# A nanobody against an NAD(P)-dependent oxidoreductase

The target, an NAD(P)-dependent oxidoreductase from Eubacteriales, or possibly one domain of it: MEQTAFTLQNARCLVIGAGRIGMLLARKLYALDAQVTVSARCTHDFARIAAAGLHALDTRRLVGHLAGFDLIFNTVPAPILTTEVLSDMKPPCFIIDLASLPGGVAADTLLPDGCRVLHALSLPGKVAPLSAARAVFDTVDTILHEEGIL

The starting nanobody: EVQLVESGGGLVKPGGSLRLSCAASGFDFALASMAWFRQAPGKEREFVSAILNFGTTYYARSVKGRFTISRDNAKNSLYLQMNSLRAEDTAVYYCAAIYFYDSLSREDNYRYWGQGTLVTVSS

Predicted structure:
């Protein structure tokens, strides 16, 4: 039957990008007792992530670091989730690409067996501006439950 | 409840054209990846074409250049324009949908399926 069901409690989550949507999503996941890592590109953002009590990764050095995550949320609108970057993911793992076009996972990107992607591109821009991160989370949460992942 | 309803099948001569439609309801069509599969008599169901929610398309080698997949997210509809039809295109054609995928061409990845529409290509 369903082999992918788990709870967000202690789920290992990576949020790619420390912008407005990324940090709000990370805080929501943290409040639900997920183990949250946020990736960023600069020292200023690493300090913000650490101050929030979250783990940090360098967005430019993701190769070799993705095996430890159950859920990966991308907010960076550039194709940084390449076949090479994704190659060490450990199944089951689910990528939710929330960025604006062109997204983080290019259409020609090869996914490891048992790792799956949802292209929810520009979803933050399609909901109410002030609560975009909450609305994005609620939509993705609904889909994760419908798919039996949660 | 999710529903995928195919239409537009029928009898056509070799070299002819046919346009299939799939009307979708009960799920967020705009977030789903959509596909066409087909099953010829006595054969396994096989991948025909897929389209991501932002428009990128994929085709099986046997139909590339002859078939065109498209979607209209405002109408929750998926289409397959089939040109230069051949006898070997005779099959029941199925509409399918999925949110999370690891491969668009594997039928066991698709969660939602239509009942199919018959296309017959014969002289």
């Amino acid at each position: 039957m369903e082999q992918t069901a788990f709870t967000l409690q202690n789920a290992r989550c990576l949020v790619i990008g420390a912008g407005r949507i990324g940090m709000l999503l990370a805080r929501k996941l943290y409040a639900l007792d997920a183990q949250v890592t946020v990736s960023a590109r600069c020292t200023h953002d690493f300090a913000r992530i650490a101050a929030a009590g979250l783990h940090a990764l360098d967005t430019r050095r993701l190769v070799g670091h993705l095996a430890g995550f159950d859920l990966i949320f991308n907010t960076v609108p550039a194709p940084i989730l390449t076949t090479e970057v994704l190659s060490d993911m450990k199944p089951p793992c689910f990528i939710i690409d929330l960025a604006s076009l062109p997204g983080g996972v290019a259409a020609d990107t090869l996914l490891p067996d048992g790792c799956r992607v949802l292209h929810a591109l520009s979803l933050p821009g399609k909901v109410a501006p002030l609560s975009a991160a909450r609305a994005v989370f609620d939509t993705v949460d609904t889909i994760l439950h419908e798919e039996g992942i949660l | 409840e999710v529903q995928l309803v195919e239409s537009g099948g029928g009898l056509v001569k070799p070299g002819g054209s046919l346009r299939l439609s799939c009307a979708a309801s009960g799920f967020d069509f705009a977030l789903a990846s959509m596909a066409w599969f087909r099953q010829a008599p006595g054969k396994e169901r096989e991948f025909v074409s897929a389209i991501l929610n932002f428009g990128t398309t994929y085709y099986a080698r046997s139909v590339k250049g002859r078939f065109t997949i498209s979607r209209d997210n405002a109408k929750n509809s998926l289409y397959l324009q089939m040109n230069s039809l051949r006898a070997e295109d005779t099959a029941v054609y199925y509409c399918a949908a999925i949110y999370f995928y690891d491969s668009l061409s594997r039928e066991d990845n698709y969660r939602y399926w239509g009942q199919g529409t018959l296309v017959t290509v014969s002289s």

The site includes the target's strand from Cys115 to His119, its neighbouring loops, the strand residues Phe94 and Ile96, and a helix bearing Ile143, Leu144 and Glu147. The nanobody's CDR3 loop meets the strands and helix, while CDR1 and CDR2 lie around target Ala107 and His119 to Leu121. Numbering is sequential along each chain and follows no antibody scheme.

All structures and binding outcomes here are computed predictions rather than measurements. Each candidate makes one mutation in the working design, the best nanobody so far.

## CDR3 at the helix and the loop before the strand

Is mutating tyrosine 99 to methionine deleterious to binding? Yes, it is predicted to be severely so. Tyr99 rests against target Leu118, Ile143 and Glu147, spanning strand and helix, whereas the methionine candidate cannot be placed reliably. A flexible chain may be a poor substitute for the ring's flat surface.

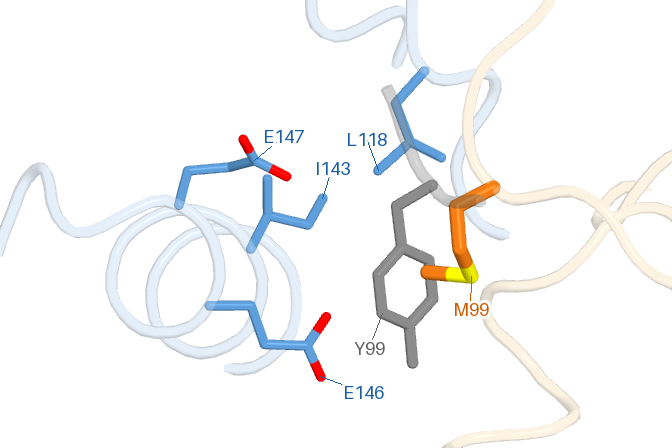
Tyrosine 99 to methionine near target Leu118, Ile143 and Glu147, with the old side chain gray, the new one orange and target residues blue. Here and below, any dashes link polar atoms that lie close in one sampled model; the text goes by what most predictions agree on, which may be fewer bonds.

How does aspartate 102 to asparagine affect the thermodynamic favourability of binding? It is predicted to go up. Asp102 touches target Arg116 and hydrogen-bonds to the backbone of Gly114; Asn102 instead bonds to the target backbone at Leu111, Pro112 and Cys115. An amide can donate hydrogen bonds to carbonyl oxygens, which a carboxylate cannot, and this probably suits the loop. Asn102 enters the working design.

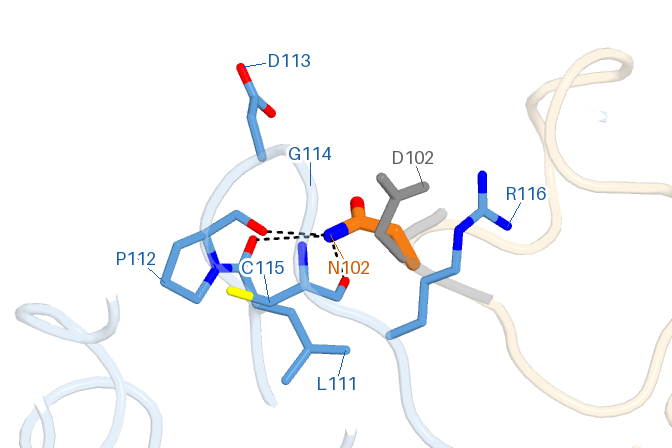
Aspartate 102 to asparagine beside target residues Leu111 through Arg116.

## Around target His119

Could leucine 52 to glutamine weaken the interaction? Yes, the prediction is a large loss. Leu52 in CDR2 sits against target His119, while glutamine only grazes that residue and Ala107. Nanobody Tyr58, Phe100 and Tyr101 also lose contacts, although Tyr112 gains a hydrogen bond to target Glu147. The nonpolar leucine seems to help seat both CDR2 and CDR3.

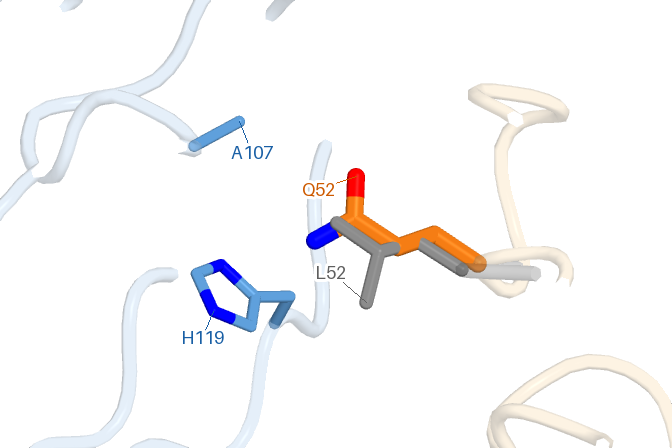
Leucine 52 to glutamine, with target Ala107 and His119.

Does tyrosine 101 to aspartate harm binding? Yes, predicted binding is far poorer. Tyr101 pairs backbone to backbone with target Val117, lies against Val117 and His119, and hydrogen-bonds to the histidine. No dependable complex emerges with aspartate. It could in principle keep the backbone pairing, so the lost ring or added charge is the likelier cause.

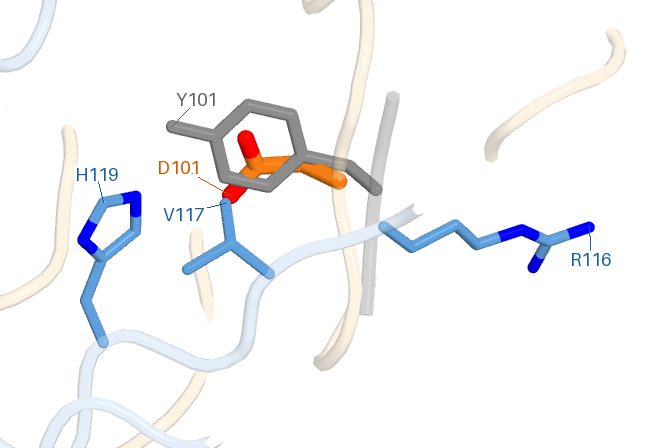
Tyrosine 101 to aspartate, with target Arg116, Val117 and His119.

## The centre and edge of CDR3

What happens to the favourability of binding on mutating tyrosine 99 to tryptophan? It is computed to fall sharply. Tyrosine's fit against target Leu118, Ile143 and Glu147 gives way to an uncertain placement of the nanobody. Being aromatic is apparently not enough, and the larger double ring may not fit.

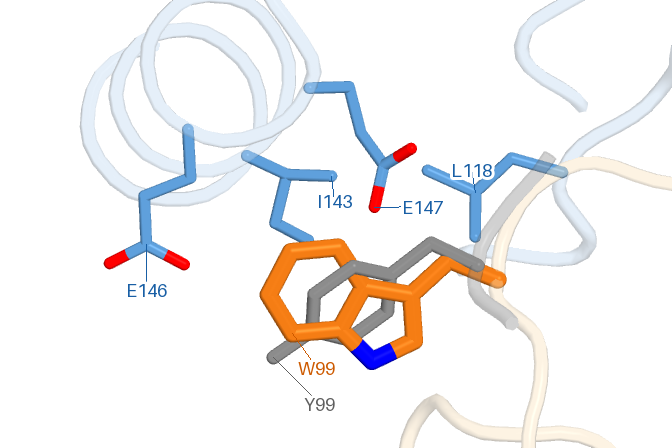
Tyrosine 99 to tryptophan, with target Leu118, Ile143 and Glu147.

Might arginine 106 to lysine weaken the interaction? That is unlikely; predicted binding stays similar. Arg106 only brushes target Asp113, and lysine finds no lasting partner, so there is probably little to lose. The working design keeps arginine.

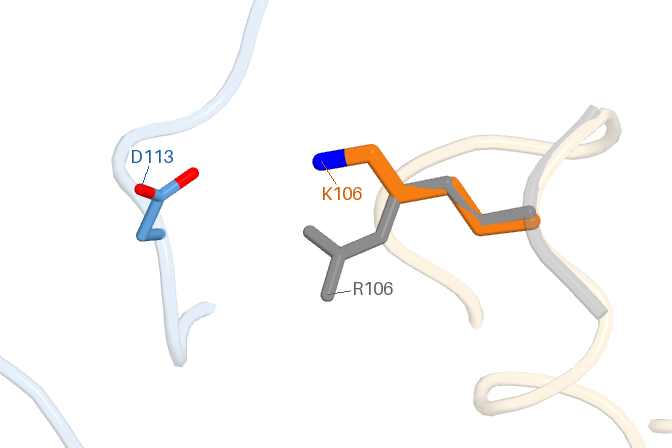
Arginine 106 to lysine near target Asp113.

Is phenylalanine 100 to leucine deleterious? Yes, a large drop in binding is expected. Phe100 nestles among the target's Phe94, Ile96, Val117, Leu118, Ile143, Leu144 and Ile149, and also contacts its Arg116. The leucine candidate has no convincing bound arrangement, perhaps because the smaller side chain underfills this mostly hydrophobic pocket.

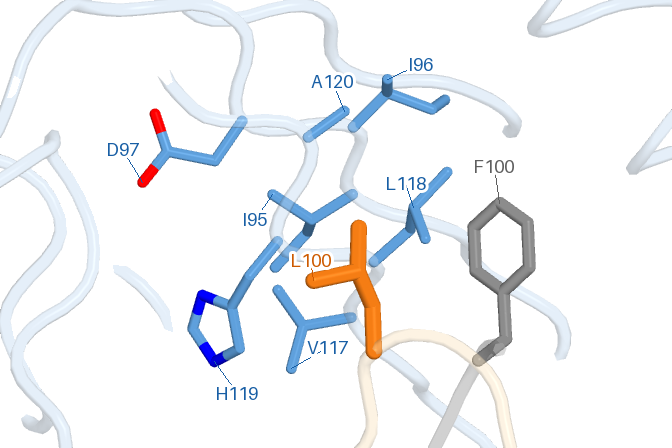
Phenylalanine 100 to leucine, overlaid on the earlier design's pose, with target Ile96, Val117 and Leu118.

## The strand and its flanking loops

How does phenylalanine 54 to isoleucine affect the favourability of binding? It is essentially unaffected in the prediction. Phe54 in CDR2 covers target Leu101, His119 and Leu121. Isoleucine keeps the latter two contacts, which appears sufficient. Phe54 stays in the working design.

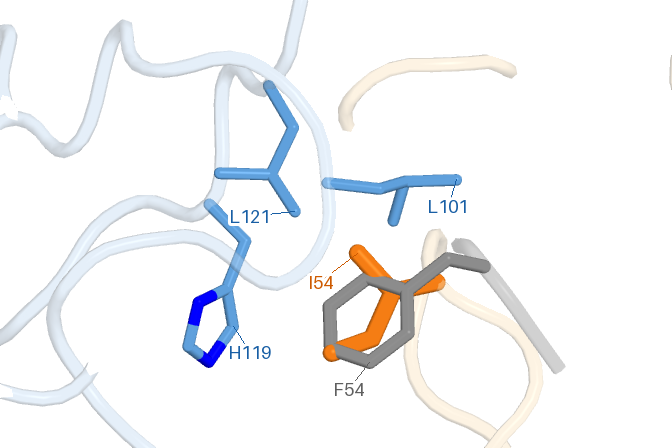
Phenylalanine 54 to isoleucine, with target Leu101, His119 and Leu121.

Could asparagine 102 to tyrosine weaken the interaction? Yes, it is expected to weaken it greatly. Asn102 hydrogen-bonds to the target backbone at Leu111, Pro112 and Cys115, but tyrosine leaves the binding mode unresolved. A bulky ring presumably cannot reproduce the small amide's close polar fit.

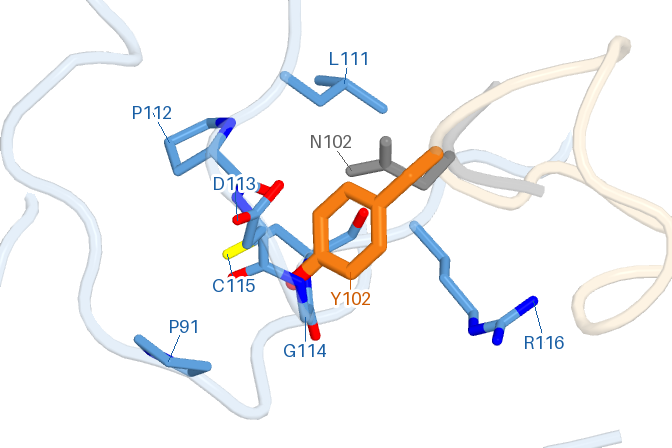
Asparagine 102 to tyrosine, overlaid on the earlier design's pose, with target Leu111 through Arg116.

Is phenylalanine 100 to methionine detrimental to binding? Yes, strongly so by prediction. The ring occupies the pocket between the target's strands and helix, and with methionine no trustworthy complex is found. Taken with the leucine result, this suggests that the pocket needs phenylalanine's size and shape as well as its hydrophobicity.

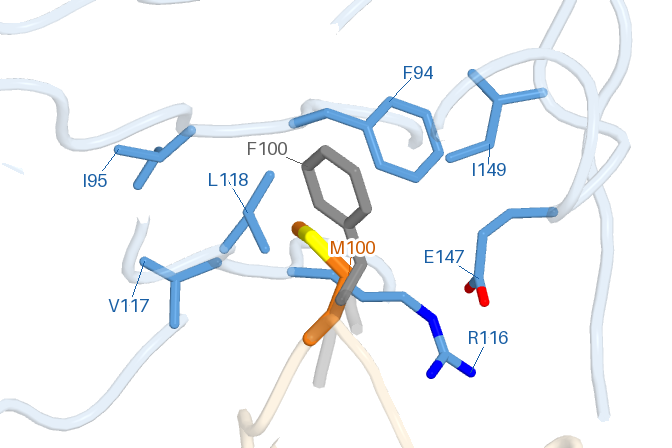
Phenylalanine 100 to methionine, overlaid on the earlier design's pose, with target Phe94, Leu118 and Ile149.

How does the favourability of binding respond to phenylalanine 54 to glycine? The prediction has it falling steeply. Glycine gives up target His119 and Leu121 and scarcely reaches Leu101. New contacts from nanobody Leu31, Asn53 and Arg111 do not compensate. Since isoleucine is tolerated, this position seems to need hydrophobic bulk, though not necessarily a ring.

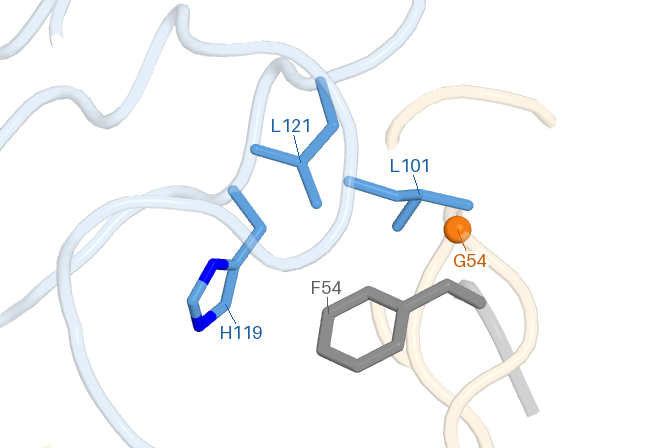
Phenylalanine 54 to glycine, with target Leu101, His119 and Leu121.

## CDR3 beside target Leu118 and Arg116

Might tyrosine 99 to threonine weaken the interaction? Yes, modelled binding is much weaker, and the nanobody's position becomes uncertain. Threonine is probably too short to span target Leu118, Ile143 and Glu147 as tyrosine does. Smaller, larger and more flexible replacements all fare badly, which points to a close match of shape.

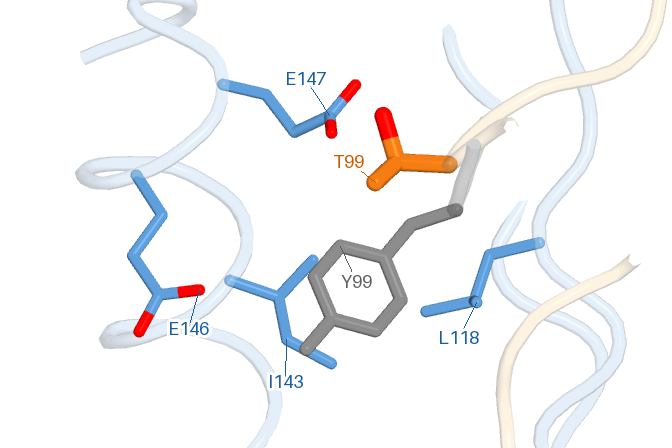
Tyrosine 99 to threonine, overlaid on the earlier design's pose, with target Leu118, Ile143 and Glu147.

Is asparagine 109 to glutamate deleterious to binding? No, it is predicted to be advantageous. In the working design Asn109 only skims target Met1 and Arg116, whereas glutamate forms a salt bridge with that arginine. Its negative charge and longer reach plausibly explain the gain, and nanobody Leu31 also picks up a contact with target Leu123. Glu109 is carried forward alongside Asn102.

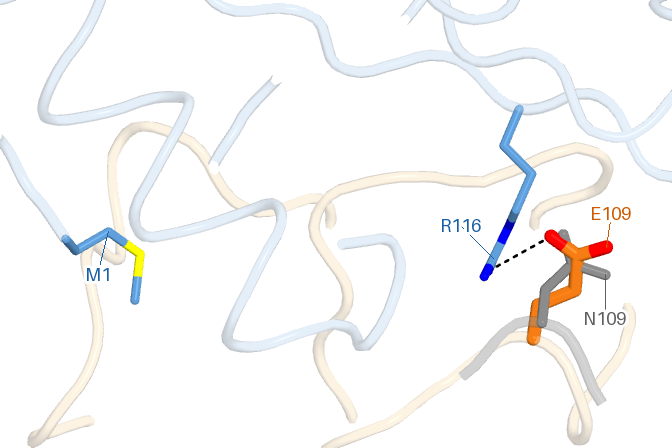
Asparagine 109 to glutamate, with target Met1 and Arg116.

## The target's Leu121 loop and helix

With Glu109 in place, how does phenylalanine 54 to isoleucine affect the favourability of binding? Again, little change is predicted. Isoleucine retains target His119 and Leu121 but misses Leu101. Elsewhere, nanobody Phe100 gains a backbone hydrogen bond to target Glu147, while nanobody Leu31 loses target Leu123. These shifts may offset one another, and Phe54 is kept.

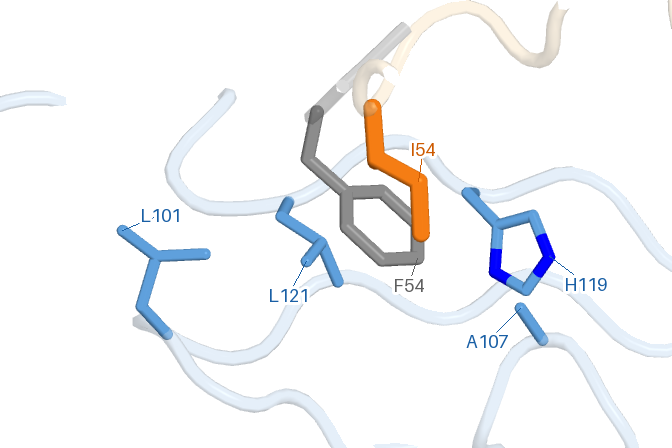
Phenylalanine 54 to isoleucine, with target Leu101, Ala107, His119 and Leu121.

Could arginine 111 to lysine weaken the interaction? Probably not; it is expected to remain about the same. Both residues hydrogen-bond to the backbone of target Glu146, although only arginine also leans on Glu147. Preserving the bond and the positive charge seems enough. Arg111 remains.

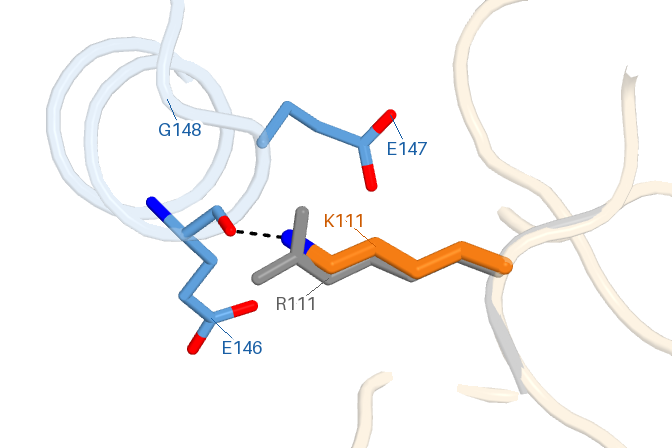
Arginine 111 to lysine, with target Glu146, Glu147 and Gly148.

Does leucine 31 to glutamine harm binding? Yes, the predicted loss is large. Leu31 in CDR1 touches target Ala120 and Leu123. Glutamine contacts target Ala120, Leu121, Thr139 and Ile143 and hydrogen-bonds to the Leu121 backbone. Nanobody Asn53 gains a contact too, but Leu52 and Thr56 lose their packing against target Ala107, and Leu52 also leaves target His119. Glutamine's own contacts do not explain the result; the disturbance of CDR2 may.

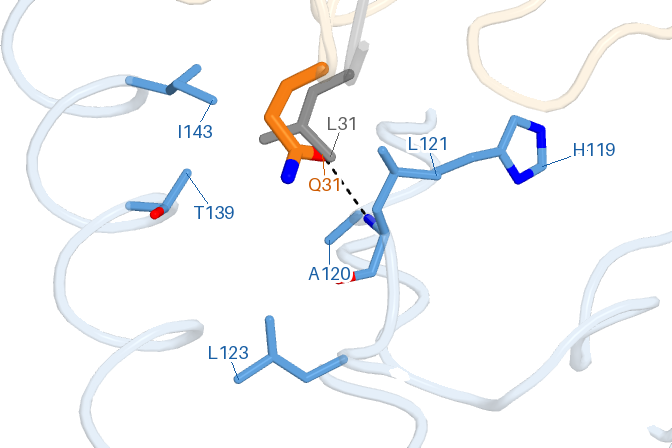
Leucine 31 to glutamine, with target Ala120, Leu121, Leu123, Thr139 and Ile143.

## The whole interface

The best design overall: EVQLVESGGGLVKPGGSLRLSCAASGFDFALASMAWFRQAPGKEREFVSAILNFGTTYYARSVKGRFTISRDNAKNSLYLQMNSLRAEDTAVYYCAAIYFYNSLSREDEYRYWGQGTLVTVSS

It combines aspartate 102 to asparagine with asparagine 109 to glutamate. It is predicted to bind far better than the starting nanobody, with moderate confidence in the modelled interface.

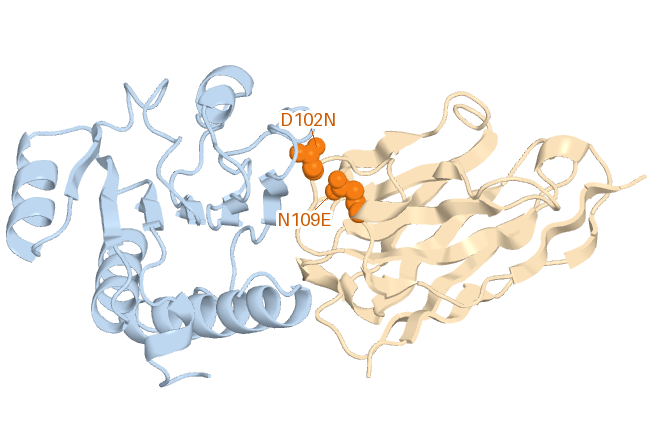
The final complex, with the target pale blue, the nanobody pale orange and its Asn102 and Glu109 side chains as orange spheres.

The predictions favour an interface carried by three aromatic CDR3 residues: Tyr99 between strand and helix, Phe100 in the hydrophobic pocket, and Tyr101 along the strand. Beside them, they favour a small neutral amide at 102 to bond with the target backbone, and an acidic side chain at 109 to pair with target Arg116.

In the other binder loops, they favour leucines at 31 and 52 and a sizeable hydrophobic residue at 54, either phenylalanine or isoleucine. Positions 106 and 111 accept arginine or lysine. The changes to avoid are replacing the central aromatic residues, putting a bulky ring at 102, removing the side chain at 54, and trading either leucine for polar glutamine, even where that adds contacts.